Nanobody design against a myxococcal PilZ domain-containing protein

The site on this PilZ domain-containing protein from Myxococcota mixed nonpolar side chains with exposed backbone and an arginine, spread over strands and loops. A nanobody (VHH) had to cover the greasy patches without leaving nearby polar groups short of hydrogen-bond partners. All structures and effects described here came from computation, and none from experiment.

Target sequence: MSEDTGAAATSTDPTASSWHLAWSRGGFARFVKVSDTALTLSSTVPSPPGSRIDATFVDAPQLGFRVKIHASRRQPDGTFVLEGRPIDLTREVRAHALALMAAPPPAAG

Starting nanobody: DVQLQESGGGLVQAGGSLRLSCAASGSVSLGNVAGWWRQAPGKEREFVARILGGSDTKLADSVKGRFTISIDSAENTLALQMNRLKPEDTAVYYCFAFWGGKYWGQGTQVTVSS

The predicted pose of the binder on its target:
Amino acid sequence: MSEDTGAAATSTDPTASSWHLAWSRGGFARFVKVSDTALTLSSTVPSPPGSRIDATFVDAPQLGFRVKIHASRRQPDGTFVLEGRPIDLTREVRAHALALMAAPPPAAG
Amino acid sequence: DVQLQESGGGLVQAGGSLRLSCAASGSVSLGNVAGWWRQAPGKEREFVARILGGSDTKLADSVKGRFTISIDSAENTLALQMNRLKPEDTAVYYCFAFWGGKYWGQGTQVTVSS
Repeated sequence: MSEDTGAAATSTDPTASSWHLAWSRGGFARFVKVSDTALTLSSTVPSPPGSRIDATFVDAPQLGFRVKIHASRRQPDGTFVLEGRPIDLTREVRAHALALMAAPPPAAG
Repeated sequence: DVQLQESGGGLVQAGGSLRLSCAASGSVSLGNVAGWWRQAPGKEREFVARILGGSDTKLADSVKGRFTISIDSAENTLALQMNRLKPEDTAVYYCFAFWGGKYWGQGTQVTVSS
């Protein structure tokens, strides 16, 4: 307990977002599962199977990749589970995605 | 074609204020991801502020409390209000939007004299 200035999270911003991705056509998503060949995403919007959509990282919008969607399932909470595969997944983009999945929402500082 | 056009840059004394504006063409929405980055000579482009979904804002720690980002969705314009400017805020400021693709403006110079 050596940090006085950061001992308690003092910000409770109700507009703070936990989204990882923004879609090029609008809407946001977060990673559920990531591998070299497959993505599972929780999304605010659906996407037709067969579509290809661009995404950018909300915390690093200069980074992005494309997803080929092969399934979209509506959830009871109004979100959608999207399954697809990444296209043009560079090492840098993959590392960023894995880091986001590894970091809990209340990051241990 | 220019999809994002910045304006409002210039020379200002330390402690002063400037308001940057970014006009987006009708084909580019600012309501998805929009923001401001800056680049000082000899440095990498760095994050300043962004807004998600027209309402969810984040600012770099170095500008919190001094800068405010906003969108006028009816006019399709993005603004950066910069108060209490410091010499270290001197940079070219770039507008960014993500809608159907990534778009960067050409930049507007902000120079803060001590």

Residues are numbered sequentially along each chain, not by an antibody scheme. Every swap was made in the nanobody, on the running best.

In the starting model, CDR3 lay along the target's Ala22 to Gly26 stretch. The nanobody's Leu52 rested on target Phe28 and Val58, and its Trp37 and Phe96 met target Pro61.

The first candidate was Phe98Ile+Lys102Pro. Predicted affinity for the target worsened. In CDR3, Phe98 had covered target Ala22, Trp23, Ser24, Ala55 and Thr56, while Lys102 had hydrogen-bonded to the backbone of target Gln62. Proline cannot donate that bond and isoleucine is smaller, but the candidate had no reliable pose to show which mattered.

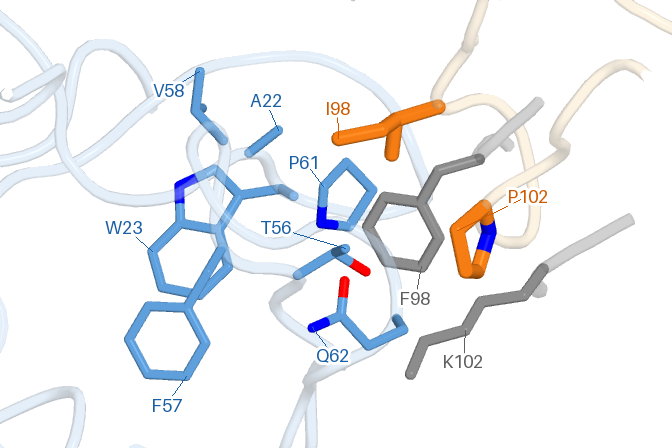
Phe98Ile+Lys102Pro near target Ala22, Trp23, Thr56 and Gln62, with old side chains gray, new ones orange and target residues blue. Throughout, dashed lines are the polar contacts of just the one model drawn; a bond that most other predictions lack is treated as absent in the text.

Our model estimated that Leu52Ala+Phe98Leu diminished binding. The swaps shrank two nonpolar contacts at once, one in CDR2 against target Phe28 and Val58 and one in CDR3. The complex became uncertain, and neither swap could be blamed individually.

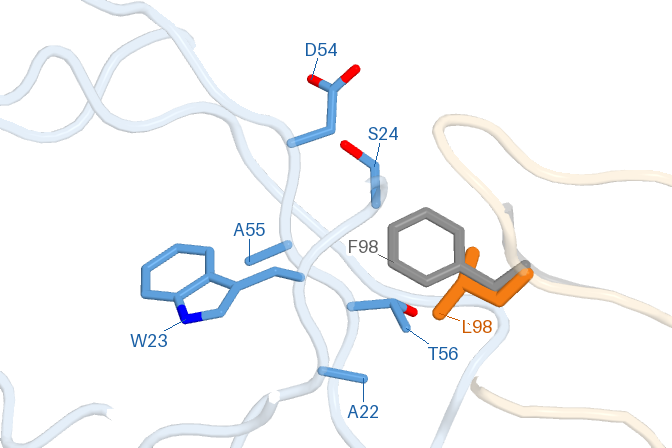
Phe98Leu laid onto the earlier pose, beside target Ala22, Trp23, Ser24 and Thr56.

Taken on its own, Gly100Thr appeared roughly binding-neutral in the prediction. This CDR3 position kept its backbone-to-backbone hydrogen bond with target Ser24, an interaction that needs no particular side chain. The nanobody's Lys102 gained packing on target Gln62, while its Trp99 lost touch with target Gly26. The starting design remained the running best.

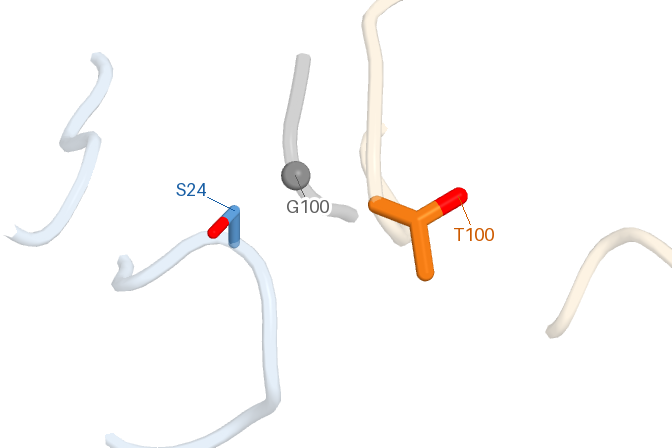
Gly100Thr beside target Ser24.

With Phe98Thr, the nanobody was expected to bind less avidly. A small, partly polar side chain replaced the ring that had spanned five target residues, and no dependable pose emerged. Threonine probably offered too little nonpolar surface for this patch.

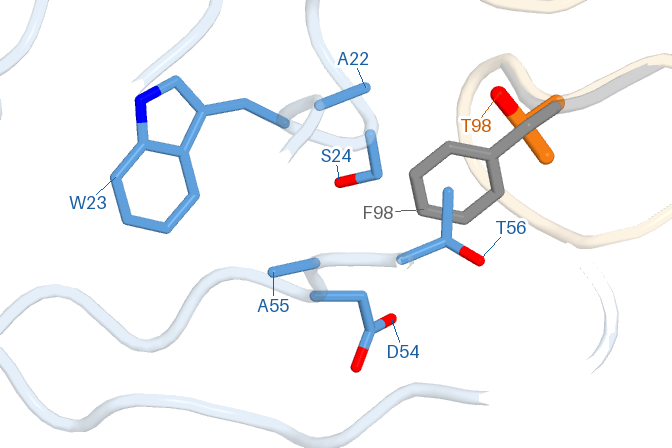
Phe98Thr laid onto the earlier pose, beside target Ala22, Trp23, Ser24 and Thr56.

Next came Gly100Arg+Lys102Arg. Predicted affinity improved, and this became the running best. Arg100 kept the backbone bond to target Ser24 and packed against target Arg25, despite their like charges. Arg102 traded the bond to target Gln62 for bonds to Thr56 and the backbones of Ala55 and Pro61, and it also lay against target Gly64. The nanobody's Trp99 again lost target Gly26. Arginine's several hydrogen-bond donors plausibly suited the exposed backbone, though the two swaps were not separated.

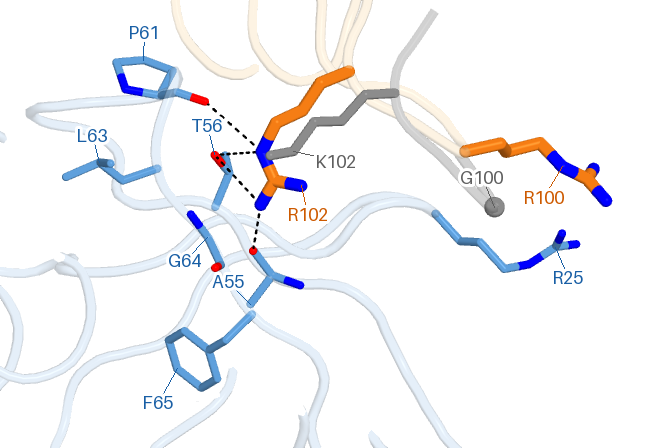
Gly100Arg+Lys102Arg among target Arg25, Ala55, Thr56, Pro61 and Gly64.

Our model estimated that Phe98Leu+Arg102Lys boosted binding, and both swaps were carried forward. Leu98 touched only Ala22, Ser24 and Thr56 of the target. Lys102 kept the bond to the target's Pro61 backbone and packed on Thr56. The pose also shifted, so that the nanobody's Asn32 bonded to the backbone of target Gly27 and its Leu52 reached target Trp19. Smaller side chains may have let the nanobody settle into a better overall fit.

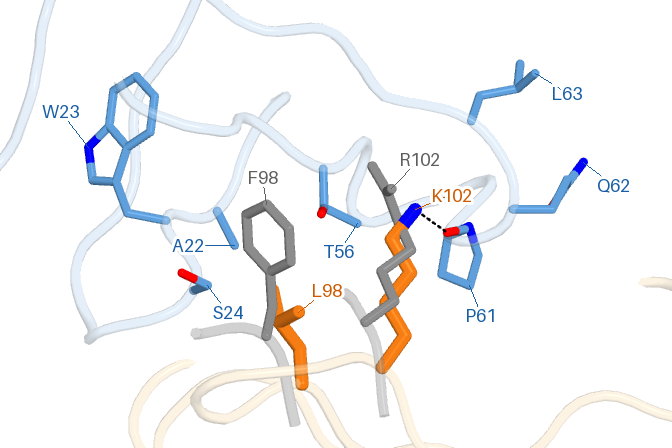
Phe98Leu+Arg102Lys among target Ala22, Ser24, Thr56 and Pro61.

Taken on its own, the reversal Leu98Phe was predicted to disfavor binding strongly. The ring regained target Trp23 and Ala55, and Lys102 bonded to target Gln62 again, but the new contacts with target Gly27 and Trp19 disappeared, as did Lys102's packing on Thr56. This isolated leucine as the better residue in this background. Its earlier pairing with Leu52Ala had fared differently, so the benefit probably depended on the surrounding residues.

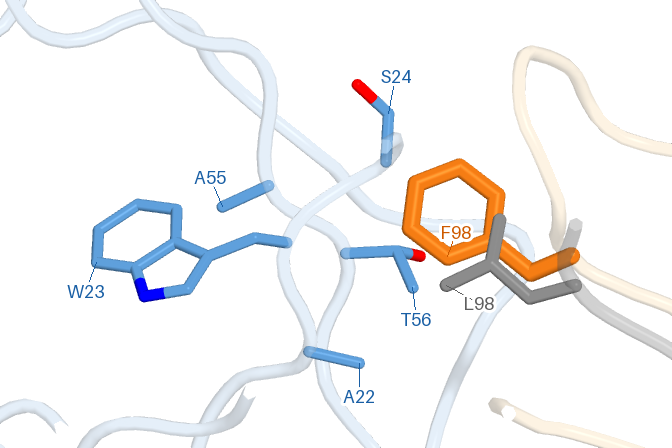
Leu98Phe beside target Ala22, Trp23, Ser24, Ala55 and Thr56.

With Val33Phe, the nanobody was expected to bind more avidly, and the candidate became the running best. In CDR1, valine had only grazed target Ala22, Phe28 and Val58. Phenylalanine rested against target Ala22, Val58 and Pro61, apparently filling a nonpolar space that the shorter side chain had left open.

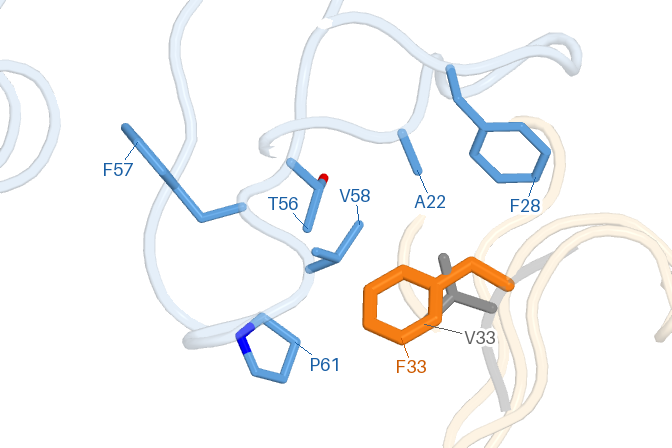
Val33Phe among target Ala22, Phe28, Val58 and Pro61.

The following candidate was Leu52Trp. Predicted affinity worsened sharply. Leucine had fitted against target Trp19, Phe28 and Val58, whereas tryptophan gave no trustworthy pose. The rigid double ring was probably too bulky for a spot that was already well filled.

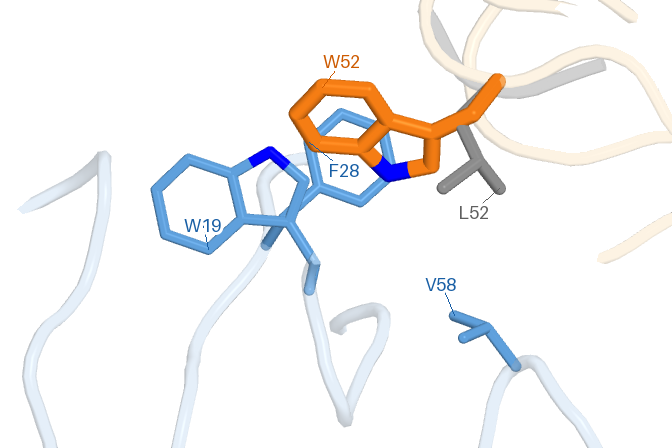
Leu52Trp laid onto the earlier pose, beside target Trp19, Phe28 and Val58.

Our model estimated that Phe96Ile greatly diminished binding. Phe96, at the base of CDR3, had lain against target Pro61, and without it the model could not place the nanobody with confidence. Aromatic faces stack well on proline rings, and a branched aliphatic side chain likely could not reproduce that fit.

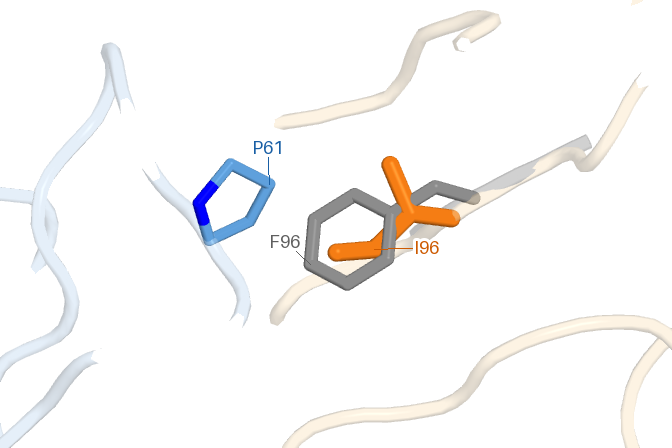
Phe96Ile beside target Pro61.

Taken together, Leu52Met+Leu98Ser appeared to disfavor binding strongly in the prediction. Methionine put a more flexible chain at the target's Trp19, Phe28 and Val58 patch, and serine removed most of the nonpolar surface facing Ala22, Ser24 and Thr56. No clear pose remained. The result echoed threonine at position 98, although methionine may also have contributed.

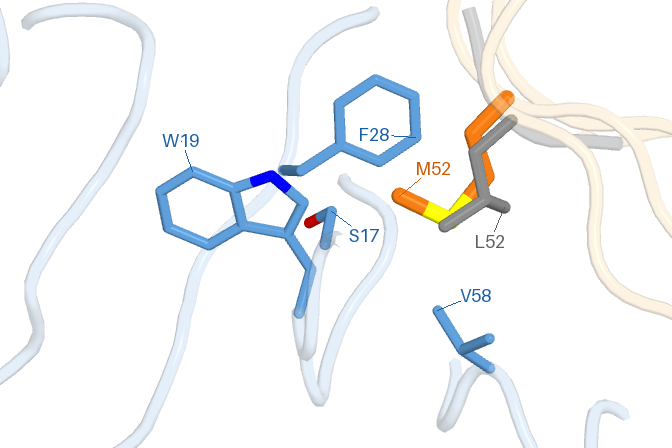
Leu52Met near target Trp19, Phe28 and Val58.

With Phe96Ile+Trp99Tyr, the nanobody was expected to bind far less avidly. Trp99 in CDR3 had rested on target Arg25, a pairing that can benefit from cation–π attraction, and the candidate had no settled pose. Because Phe96Ile alone had already caused a large drop, little could be learned about tyrosine.

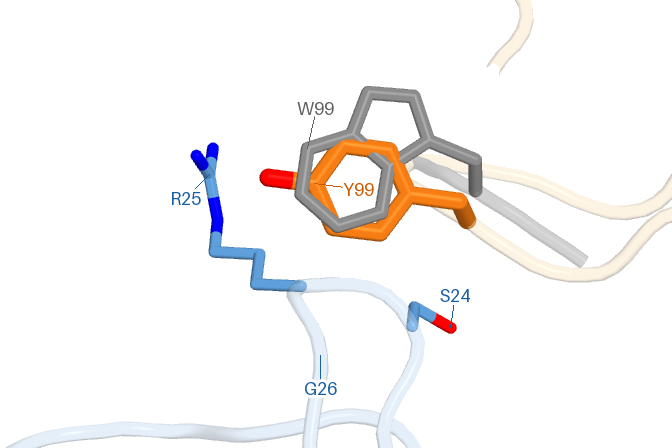
Trp99Tyr laid onto the earlier pose, beside target Ser24, Arg25 and Gly26.

Then came Phe96Gln+Arg100Pro. Predicted affinity fell steeply, and the pose was unresolved. Glutamine removed the aromatic partner of target Pro61. Proline, which has no backbone NH and restricts loop shape, could have disturbed the bond to target Ser24. Either might have been enough.

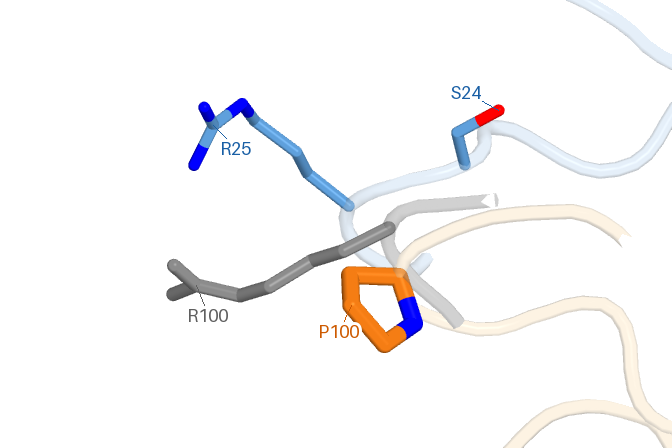
Arg100Pro laid onto the earlier pose, beside target Ser24 and Arg25.

Our model estimated that Lys58Asn left binding about unchanged. Neither side chain at this CDR2 position made a lasting contact with the target, which probably explains why losing the charge mattered little. The swap was not kept.

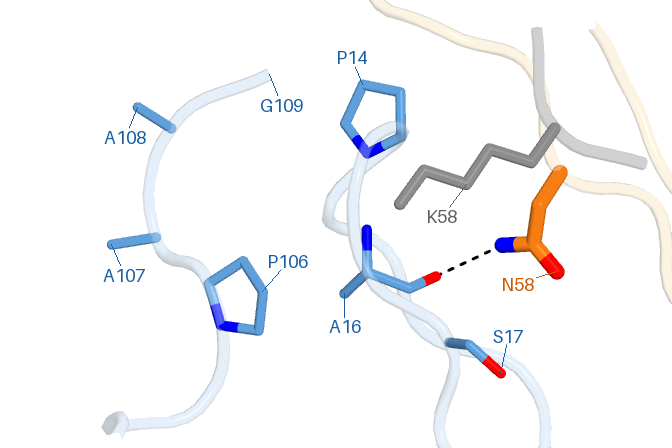
Lys58Asn with target Pro14, Ala16, Ser17 and Pro106 to Gly109.

Taken together, Gly53Leu+Arg100Gly was predicted to disfavor binding heavily. Gly53 in CDR2 had just brushed target Phe28, and Arg100 had bonded to the backbone of target Ser24. The candidate gave no credible pose. Glycine at position 100 had supported that bond in the starting design, which cast some suspicion on the leucine without isolating it.

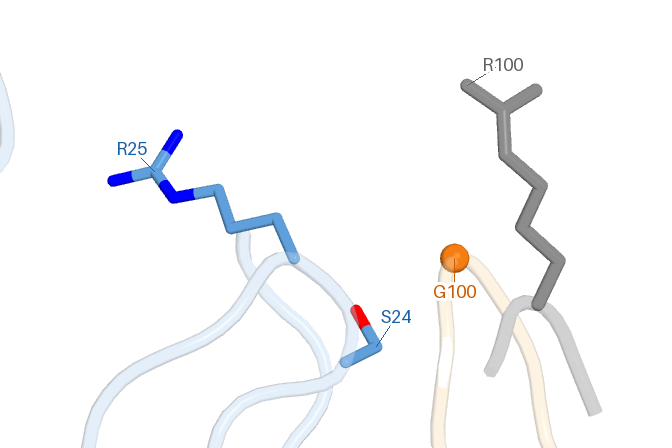
Arg100Gly beside target Ser24 and Arg25.

With Gly53Phe, the nanobody was expected to bind far less avidly. The new ring did pack on target Phe28, so the contacts did not explain the loss. The CDR2 loop may have needed glycine's small size or backbone freedom.

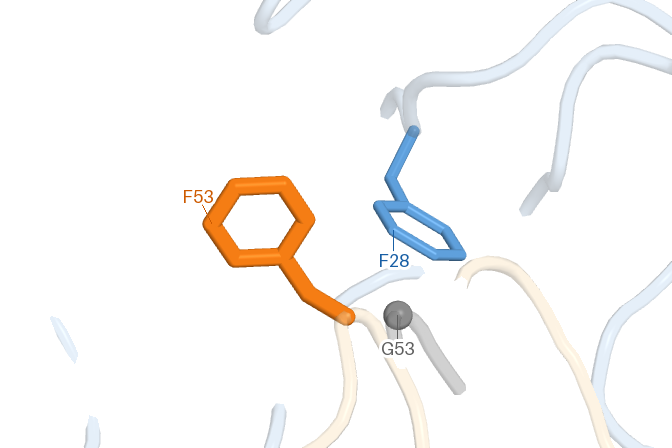
Gly53Phe beside target Phe28.

The best design overall carried Val33Phe+Phe98Leu+Gly100Arg, with position 102 back at its original lysine. It had a confidently modelled interface and was predicted to bind far better than the start.

Final nanobody: DVQLQESGGGLVQAGGSLRLSCAASGSVSLGNFAGWWRQAPGKEREFVARILGGSDTKLADSVKGRFTISIDSAENTLALQMNRLKPEDTAVYYCFALWRGKYWGQGTQVTVSS

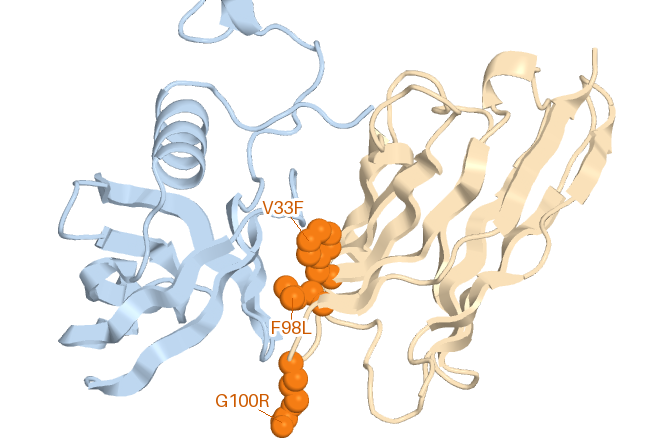
The final complex, with the target pale blue, the nanobody pale orange and side chains that differ from the start as orange spheres.

The predictions favored a nanobody that surrounded target Pro61 with aromatic rings: Phe33, Phe96 and the framework's Trp37 and Trp104. They favored medium-sized nonpolar side chains at two other positions, Leu52 against target Trp19, Phe28 and Val58, and Leu98 against target Ala22, Ser24 and Thr56. Hydrogen bonds mainly went to target backbone, from Asn32 to Trp23 and Gly27, from position 100 to Ser24, from Lys102 to Pro61 and from framework Lys64 to Gly109. Trp99 covered target Arg25, and Arg100 was tolerated beside that like charge.

The predictions argued against extra bulk at nanobody positions 52 and 53, loss of the ring at 96, and either small polar residues or a return to phenylalanine at 98. Proline at 100 or 102 also fared poorly, though it was only tried alongside other swaps. A side chain that touched more of the target was not necessarily favored, and its effect on the rest of the interface seemed to matter as much.